Minibinder variants against a phage related protein from Pseudomonadota

The target was a phage related protein from Pseudomonadota, possibly a single domain of it: MTGGKYDDYLEQRGRLIILQQLACEFNGHMHEERIQGILDRYLISRSIEWVRTQLRKLSELGAVKLQQDGGKLIAGLTRVGRDHIERRSPLDGVAWPDDEA

The starting minibinder was: GKKLKRFQLIAIDEDGEEEVLAEVEIDEDEELTKEQLRIFLQHAKDFAKIEEEPFTFRLVDLKTGKSAEITKNGISPSPFSDNGSATIPLKLNQ

Predicted complex (target, then binder):
Amino acid sequence: MTGGKYDDYLEQRGRLIILQQLACEFNGHMHEERIQGILDRYLISRSIEWVRTQLRKLSELGAVKLQQDGGKLIAGLTRVGRDHIERRSPLDGVAWPDDEA
Amino acid sequence: GKKLKRFQLIAIDEDGEEEVLAEVEIDEDEELTKEQLRIFLQHAKDFAKIEEEPFTFRLVDLKTGKSAEITKNGISPSPFSDNGSATIPLKLNQ
Repeated sequence: MTGGKYDDYLEQRGRLIILQQLACEFNGHMHEERIQGILDRYLISRSIEWVRTQLRKLSELGAVKLQQDGGKLIAGLTRVGRDHIERRSPLDGVAWPDDEA
Repeated sequence: GKKLKRFQLIAIDEDGEEEVLAEVEIDEDEELTKEQLRIFLQHAKDFAKIEEEPFTFRLVDLKTGKSAEITKNGISPSPFSDNGSATIPLKLNQ
């Protein structure tokens, strides 16, 4: 399914997973390679360029703050990102935290 | 080097056309964990929810060719369990 609804969904779900995993970090920060590895564990196995695209989108939304370390991205969770994962404020293009029983 | 085996989740439409939705590669002497199976099931559930057409889903061990169908009740029977028993429900938020 090239360019289909499922690909769009995986981007939005991947963005949610990134925010949720950042919230679990002690300092709220994570390198891009670790983010890629986490997504791979959720069977969203994508290139680092794909991961960087998601991180830049999240930064554009204000959900993460990006720093560079030797040309690689480090993402830090912001209050805006935390508000989304705690269901206080929806972010466009990020999957809603789904715990419907 | 270390030998690996690969599992694929495939979606099959009414015409028999197949699409690989997800895959994992593990050490040959290991088995899929319950969590890995749950994640495969979540991919199938999400795909089915998004696509408007009917699909069937199979989890395939590419090394042996063994596979199992994923249904509303989960994966049944599981050819990848020592017990040969557990159906993992497709509804993951019980």

All structures and binding outcomes described here were predicted by a model, and none was measured in an experiment.

The first variant carried E51V, at a binder loop position where glutamate only grazed target M1 and Y6. Compared with the starting design, it was expected to bind the target more tightly. The valine made only light contact with target T2, but binder F55 now rested against target M1, so the benefit may have been indirect. This variant became the parent sequence, the best design so far and the base for further replacements.

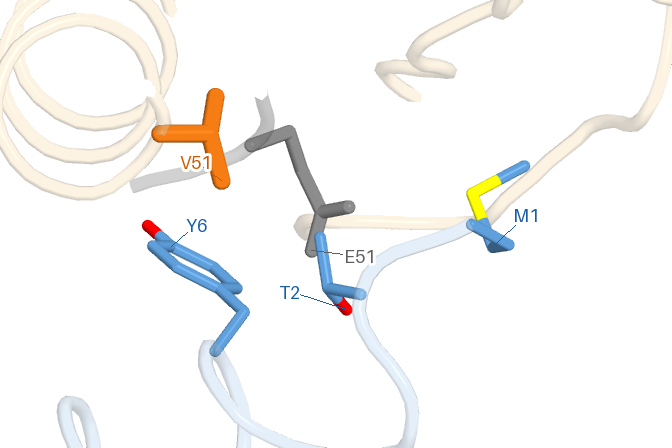
E51V with target M1, T2 and Y6, showing the old side chain in gray, the new one in orange and target residues in blue. Only one of the repeated predictions is pictured each time, with dashes for its possible hydrogen bonds; the text goes by what most predictions agree on, which may be fewer bonds.

H43F replaced a histidine in the binder's first helix that hydrogen bonded to target Y6 and to the backbone of target Y42. With it included, the binder was predicted to fall far short of the parent sequence. The model could not place this variant reliably on the target. A phenylalanine side chain cannot form those hydrogen bonds, which probably helped to anchor the binder.

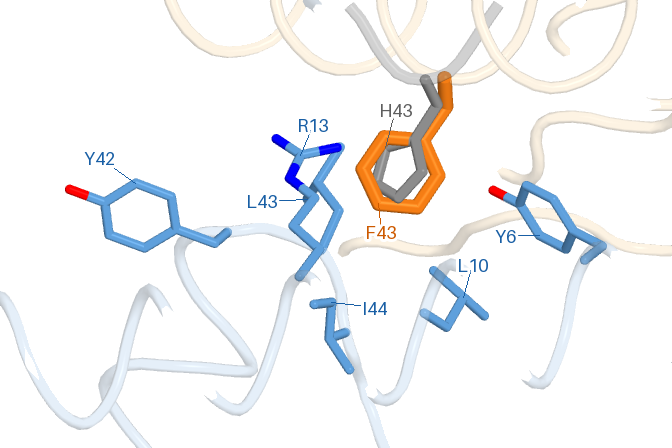
H43F with target Y6, L10, Y42 and L43.

I39L changed a binder helix residue that lay against target Y42 and L43. The prediction was that it weakened binding. Leucine reached the same residues, so the contacts did not explain the difference.

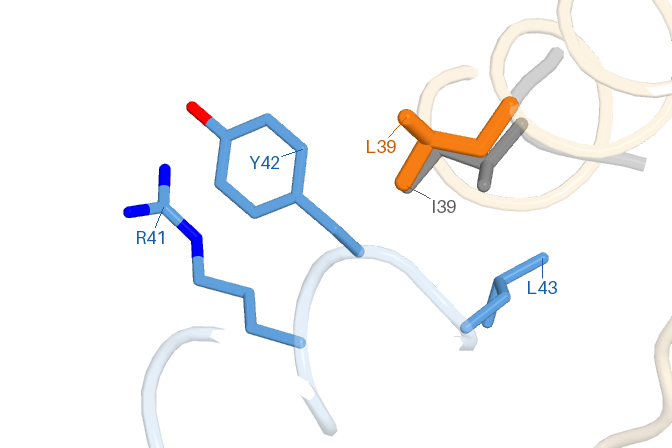
I39L with target R41, Y42 and L43.

F55Y added a hydroxyl to the binder loop residue resting on target M1. In this variant, interaction with the target was computed to be disfavoured relative to the parent sequence. The tyrosine lay against target T2 instead, perhaps because the more polar ring was less suited to methionine.

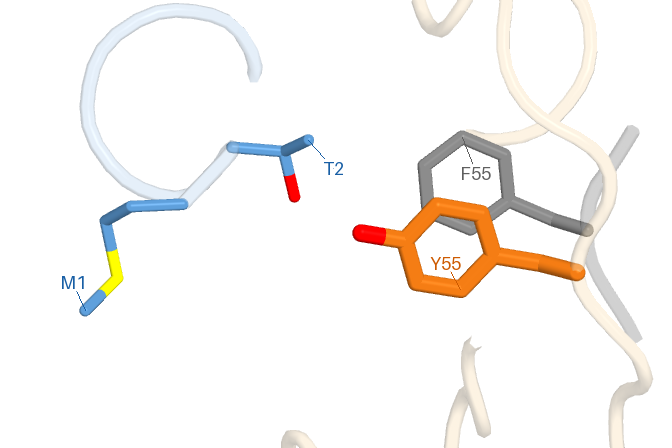
F55Y with target M1 and T2.

K49E reversed the charge of a binder helix residue that had no lasting contact with the target. The variant was expected to bind more weakly than the parent sequence. Glutamate found no stable partner either. Longer-range repulsion from target D98 and E100 was a possible cause, though no direct contact showed it.

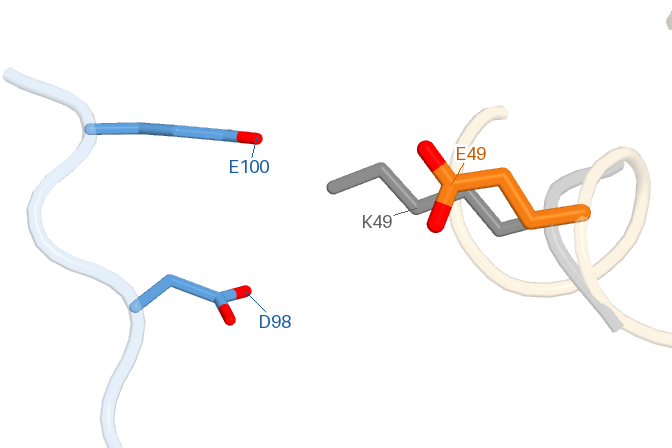
K49E with target D98 and E100.

E19K altered the binder's second strand, where glutamate touched target M1, hydrogen bonded to target T2 and sat near the like charge of target D7. With lysine there, the binder was predicted to underperform the parent sequence. The lysine only brushed target G3, while binder H43 lost its backbone hydrogen bond to target Y6 and binder F55 left target M1. These losses apparently outweighed any relief of charge repulsion.

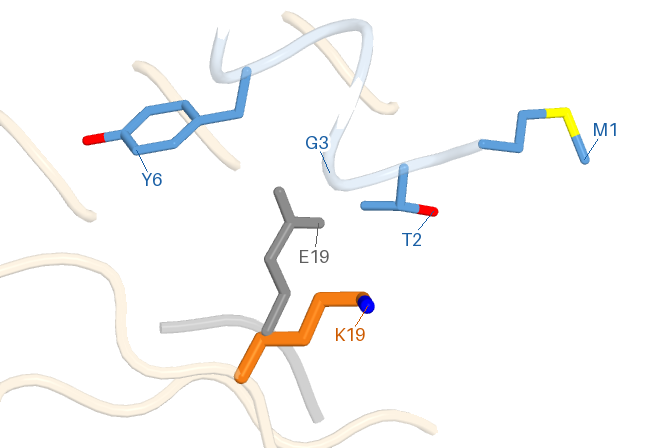
E19K with target M1, T2, G3 and Y6.

L21K, on the same binder strand, replaced a leucine that sat against target Y6. The model suggested that it weakened binding greatly. No dependable bound arrangement emerged, probably because a charged side chain was a poor substitute for nonpolar cover on the tyrosine ring.

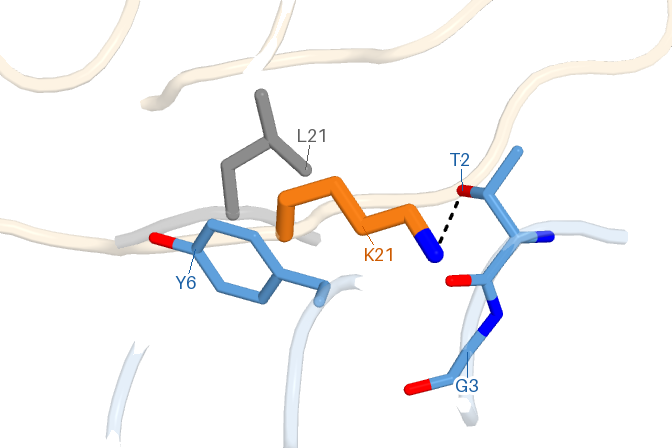
L21K with target T2, G3 and Y6.

F40I exchanged a binder helix ring that leaned on target L43 for a smaller, branched side chain. Interaction with the target was predicted to be less favourable than for the parent sequence. Isoleucine scarcely reached target L43, which suggested a loss of hydrophobic packing.

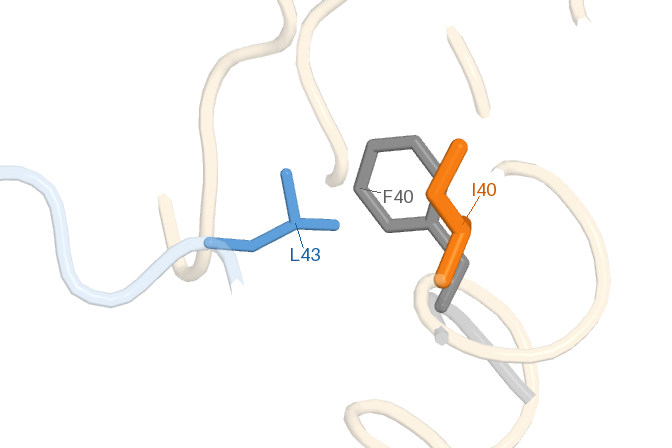
F40I with target L43.

D13E lengthened an acidic residue in the binder's first strand that touched target M1. Compared with the parent sequence, the variant was expected to hold the target less tightly. The glutamate kept no regular contact with the target, so the longer side chain may have fitted poorly beside the methionine.

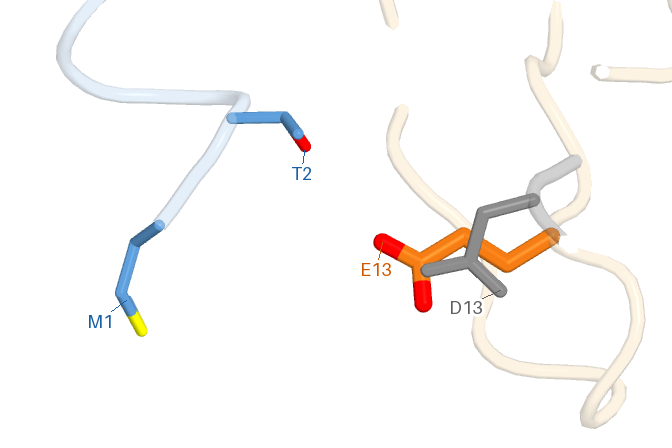
D13E with target M1 and T2.

F40Y added a hydroxyl to the binder ring that met target L43. A binder carrying it was predicted to trail the parent sequence. The ring still met target L43, binder E19 gained packing and a backbone hydrogen bond at target T2, and binder H43 reached target Y9. However, H43 lost its hydrogen bonds to target Y6, and binder I50 left target K5. The hydroxyl seemed to have rearranged the interface at a net cost.

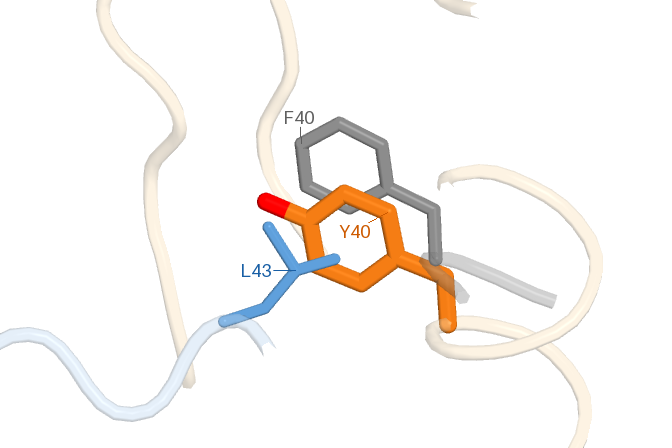
F40Y with target L43.

I39F put an aromatic ring in place of the binder isoleucine lying against target Y42 and L43. The prediction was that it strengthened binding over the parent sequence. Phenylalanine kept those contacts and extended to target R41, while binder H43 gained contact with target L10. The broad ring probably covered this patch more fully than isoleucine or leucine could. I39F joined E51V in the parent sequence.

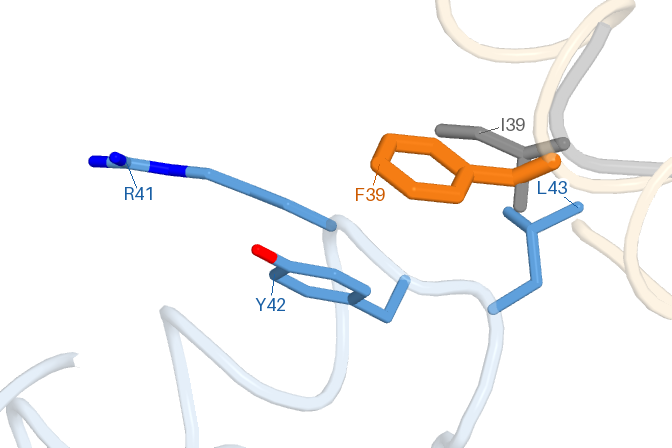
I39F with target R41, Y42 and L43.

D46Y replaced a binder helix aspartate that both touched and hydrogen bonded to target Y9. In this variant, interaction with the target was computed to be favoured over that of the parent sequence. The tyrosine gave up the hydrogen bond but lay against target Y9 and R13, and binder E19 gained a hydrogen bond to the backbone of target T2. Aromatic rings pack well against tyrosine and arginine, which may have more than repaid the lost bond. D46Y was carried forward as well.

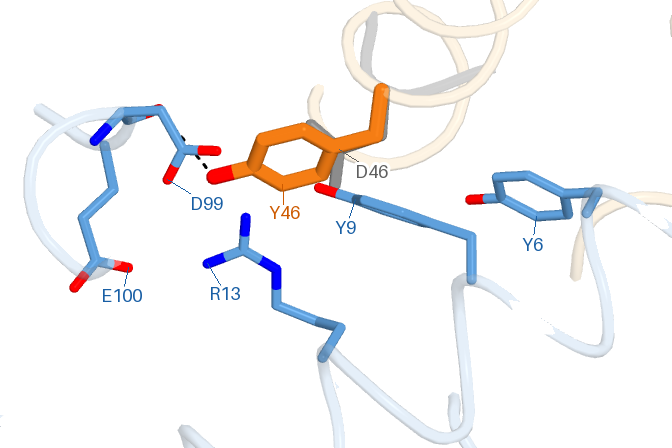
D46Y with target Y6, Y9 and R13.

H43F was then made in the updated parent sequence, where the binder histidine touched target L10 and L43 and hydrogen bonded to target Y6 and the Y42 backbone. The variant was expected to bind far more weakly. Phenylalanine settled against target Y6 and Y9, and the binder moved on the target. Binder E19 lost its bond to the target T2 backbone, binder E35 its salt bridge with target R41, and binder Y46 its contact with target R13. This suggested that the histidine held the wider interface in register.

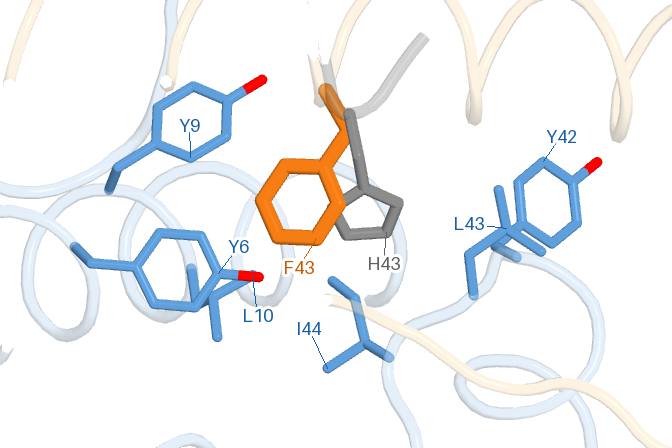
H43F with target Y6, Y9, L10, Y42 and L43.

F47Y changed a binder helix residue that pressed against target T2 and Y6. With this replacement, the binder was predicted to do worse than the parent sequence. Tyrosine kept the same partners, so the contacts gave no clear reason, although partly burying a hydroxyl may have been costly.

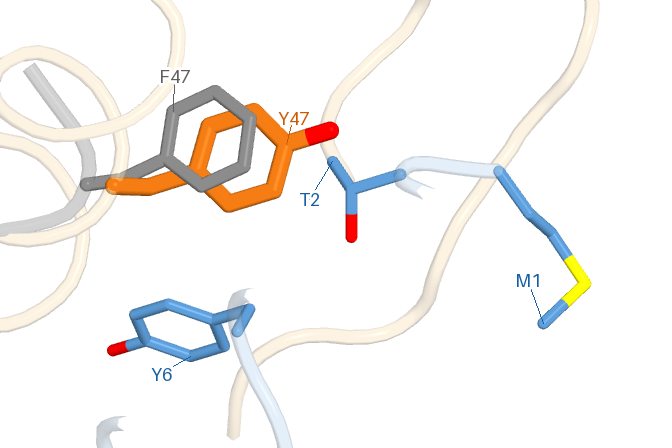
F47Y with target M1, T2 and Y6.

F40L put leucine in place of the binder phenylalanine resting on target L43. The model suggested that it weakened binding greatly. Leucine still touched target L43, leaving the size of the drop unexplained. Together with the isoleucine and tyrosine variants, it pointed to a preference for a large, wholly nonpolar ring.

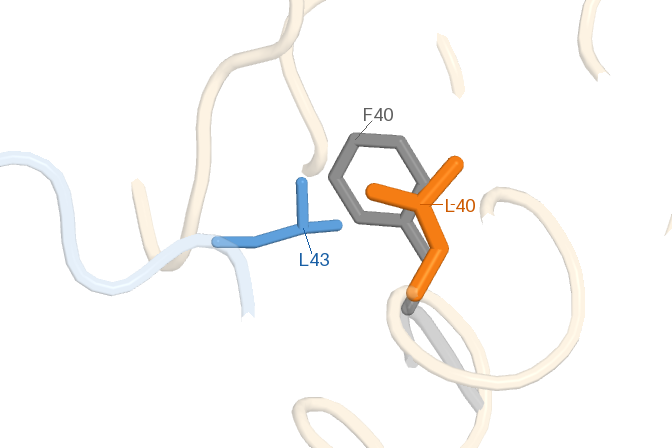
F40L with target L43.

H43L placed an aliphatic side chain where the binder histidine bonded to target Y6 and the Y42 backbone and touched target L10 and L43. Interaction with the target was predicted to be strongly disfavoured relative to the parent sequence. The model found no convincing placement for the binder. Like phenylalanine, leucine offered nonpolar surface without side-chain hydrogen bonds, which was apparently not enough.

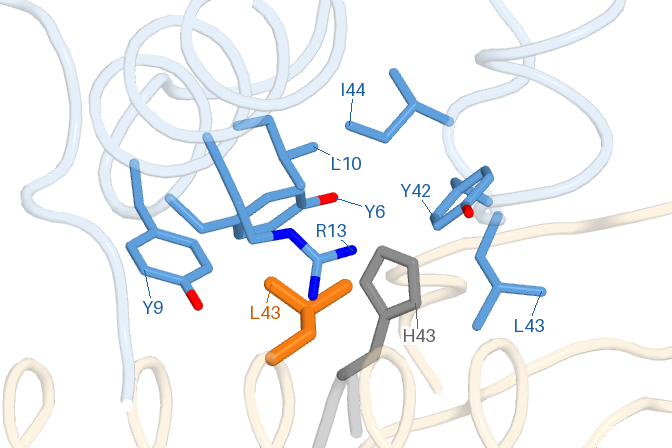
H43L with target Y6, L10, Y42 and L43.

The best design overall combined E51V, I39F and D46Y. It was predicted to bind far better than the starting design, and its interface was modelled with confidence.

Its sequence was: GKKLKRFQLIAIDEDGEEEVLAEVEIDEDEELTKEQLRFFLQHAKYFAKIVEEPFTFRLVDLKTGKSAEITKNGISPSPFSDNGSATIPLKLNQ

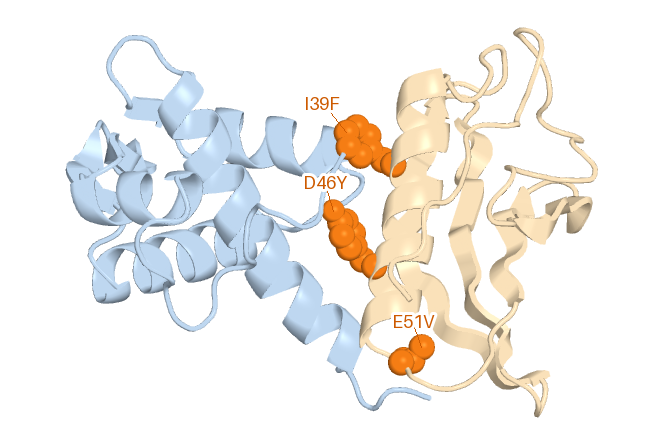
The whole final complex, with the target in pale blue, the binder in pale orange and the side chains changed by E51V, I39F and D46Y as orange spheres.

Overall, the predictions favoured a binder helix spanning the target's helical face at K5, Y6, Y9, L10 and R13 and its patch at R41, Y42 and L43. At the centre they favoured histidine at binder position 43, hydrogen bonding to target Y6 and the Y42 backbone. Around it they favoured aromatic binder residues: F39 over target R41 to L43, F40 on target L43, Y46 against target Y9 and R13, and F47 against target T2 and Y6. Nonpolar L21 and acidic E19 on the binder's second strand were preferred to lysine, and valine was preferred to glutamate at binder position 51. Binder V24, E35 and I50 also made contacts but were never varied.

The largest predicted losses came from nonpolar replacements of binder H43, lysine at binder position 21 and leucine at position 40. The predictions also went against adding a hydroxyl to binder F40, F47 or F55, reversing the charge of binder E19 or K49, and making the seemingly mild replacements I39L, F40I and D13E.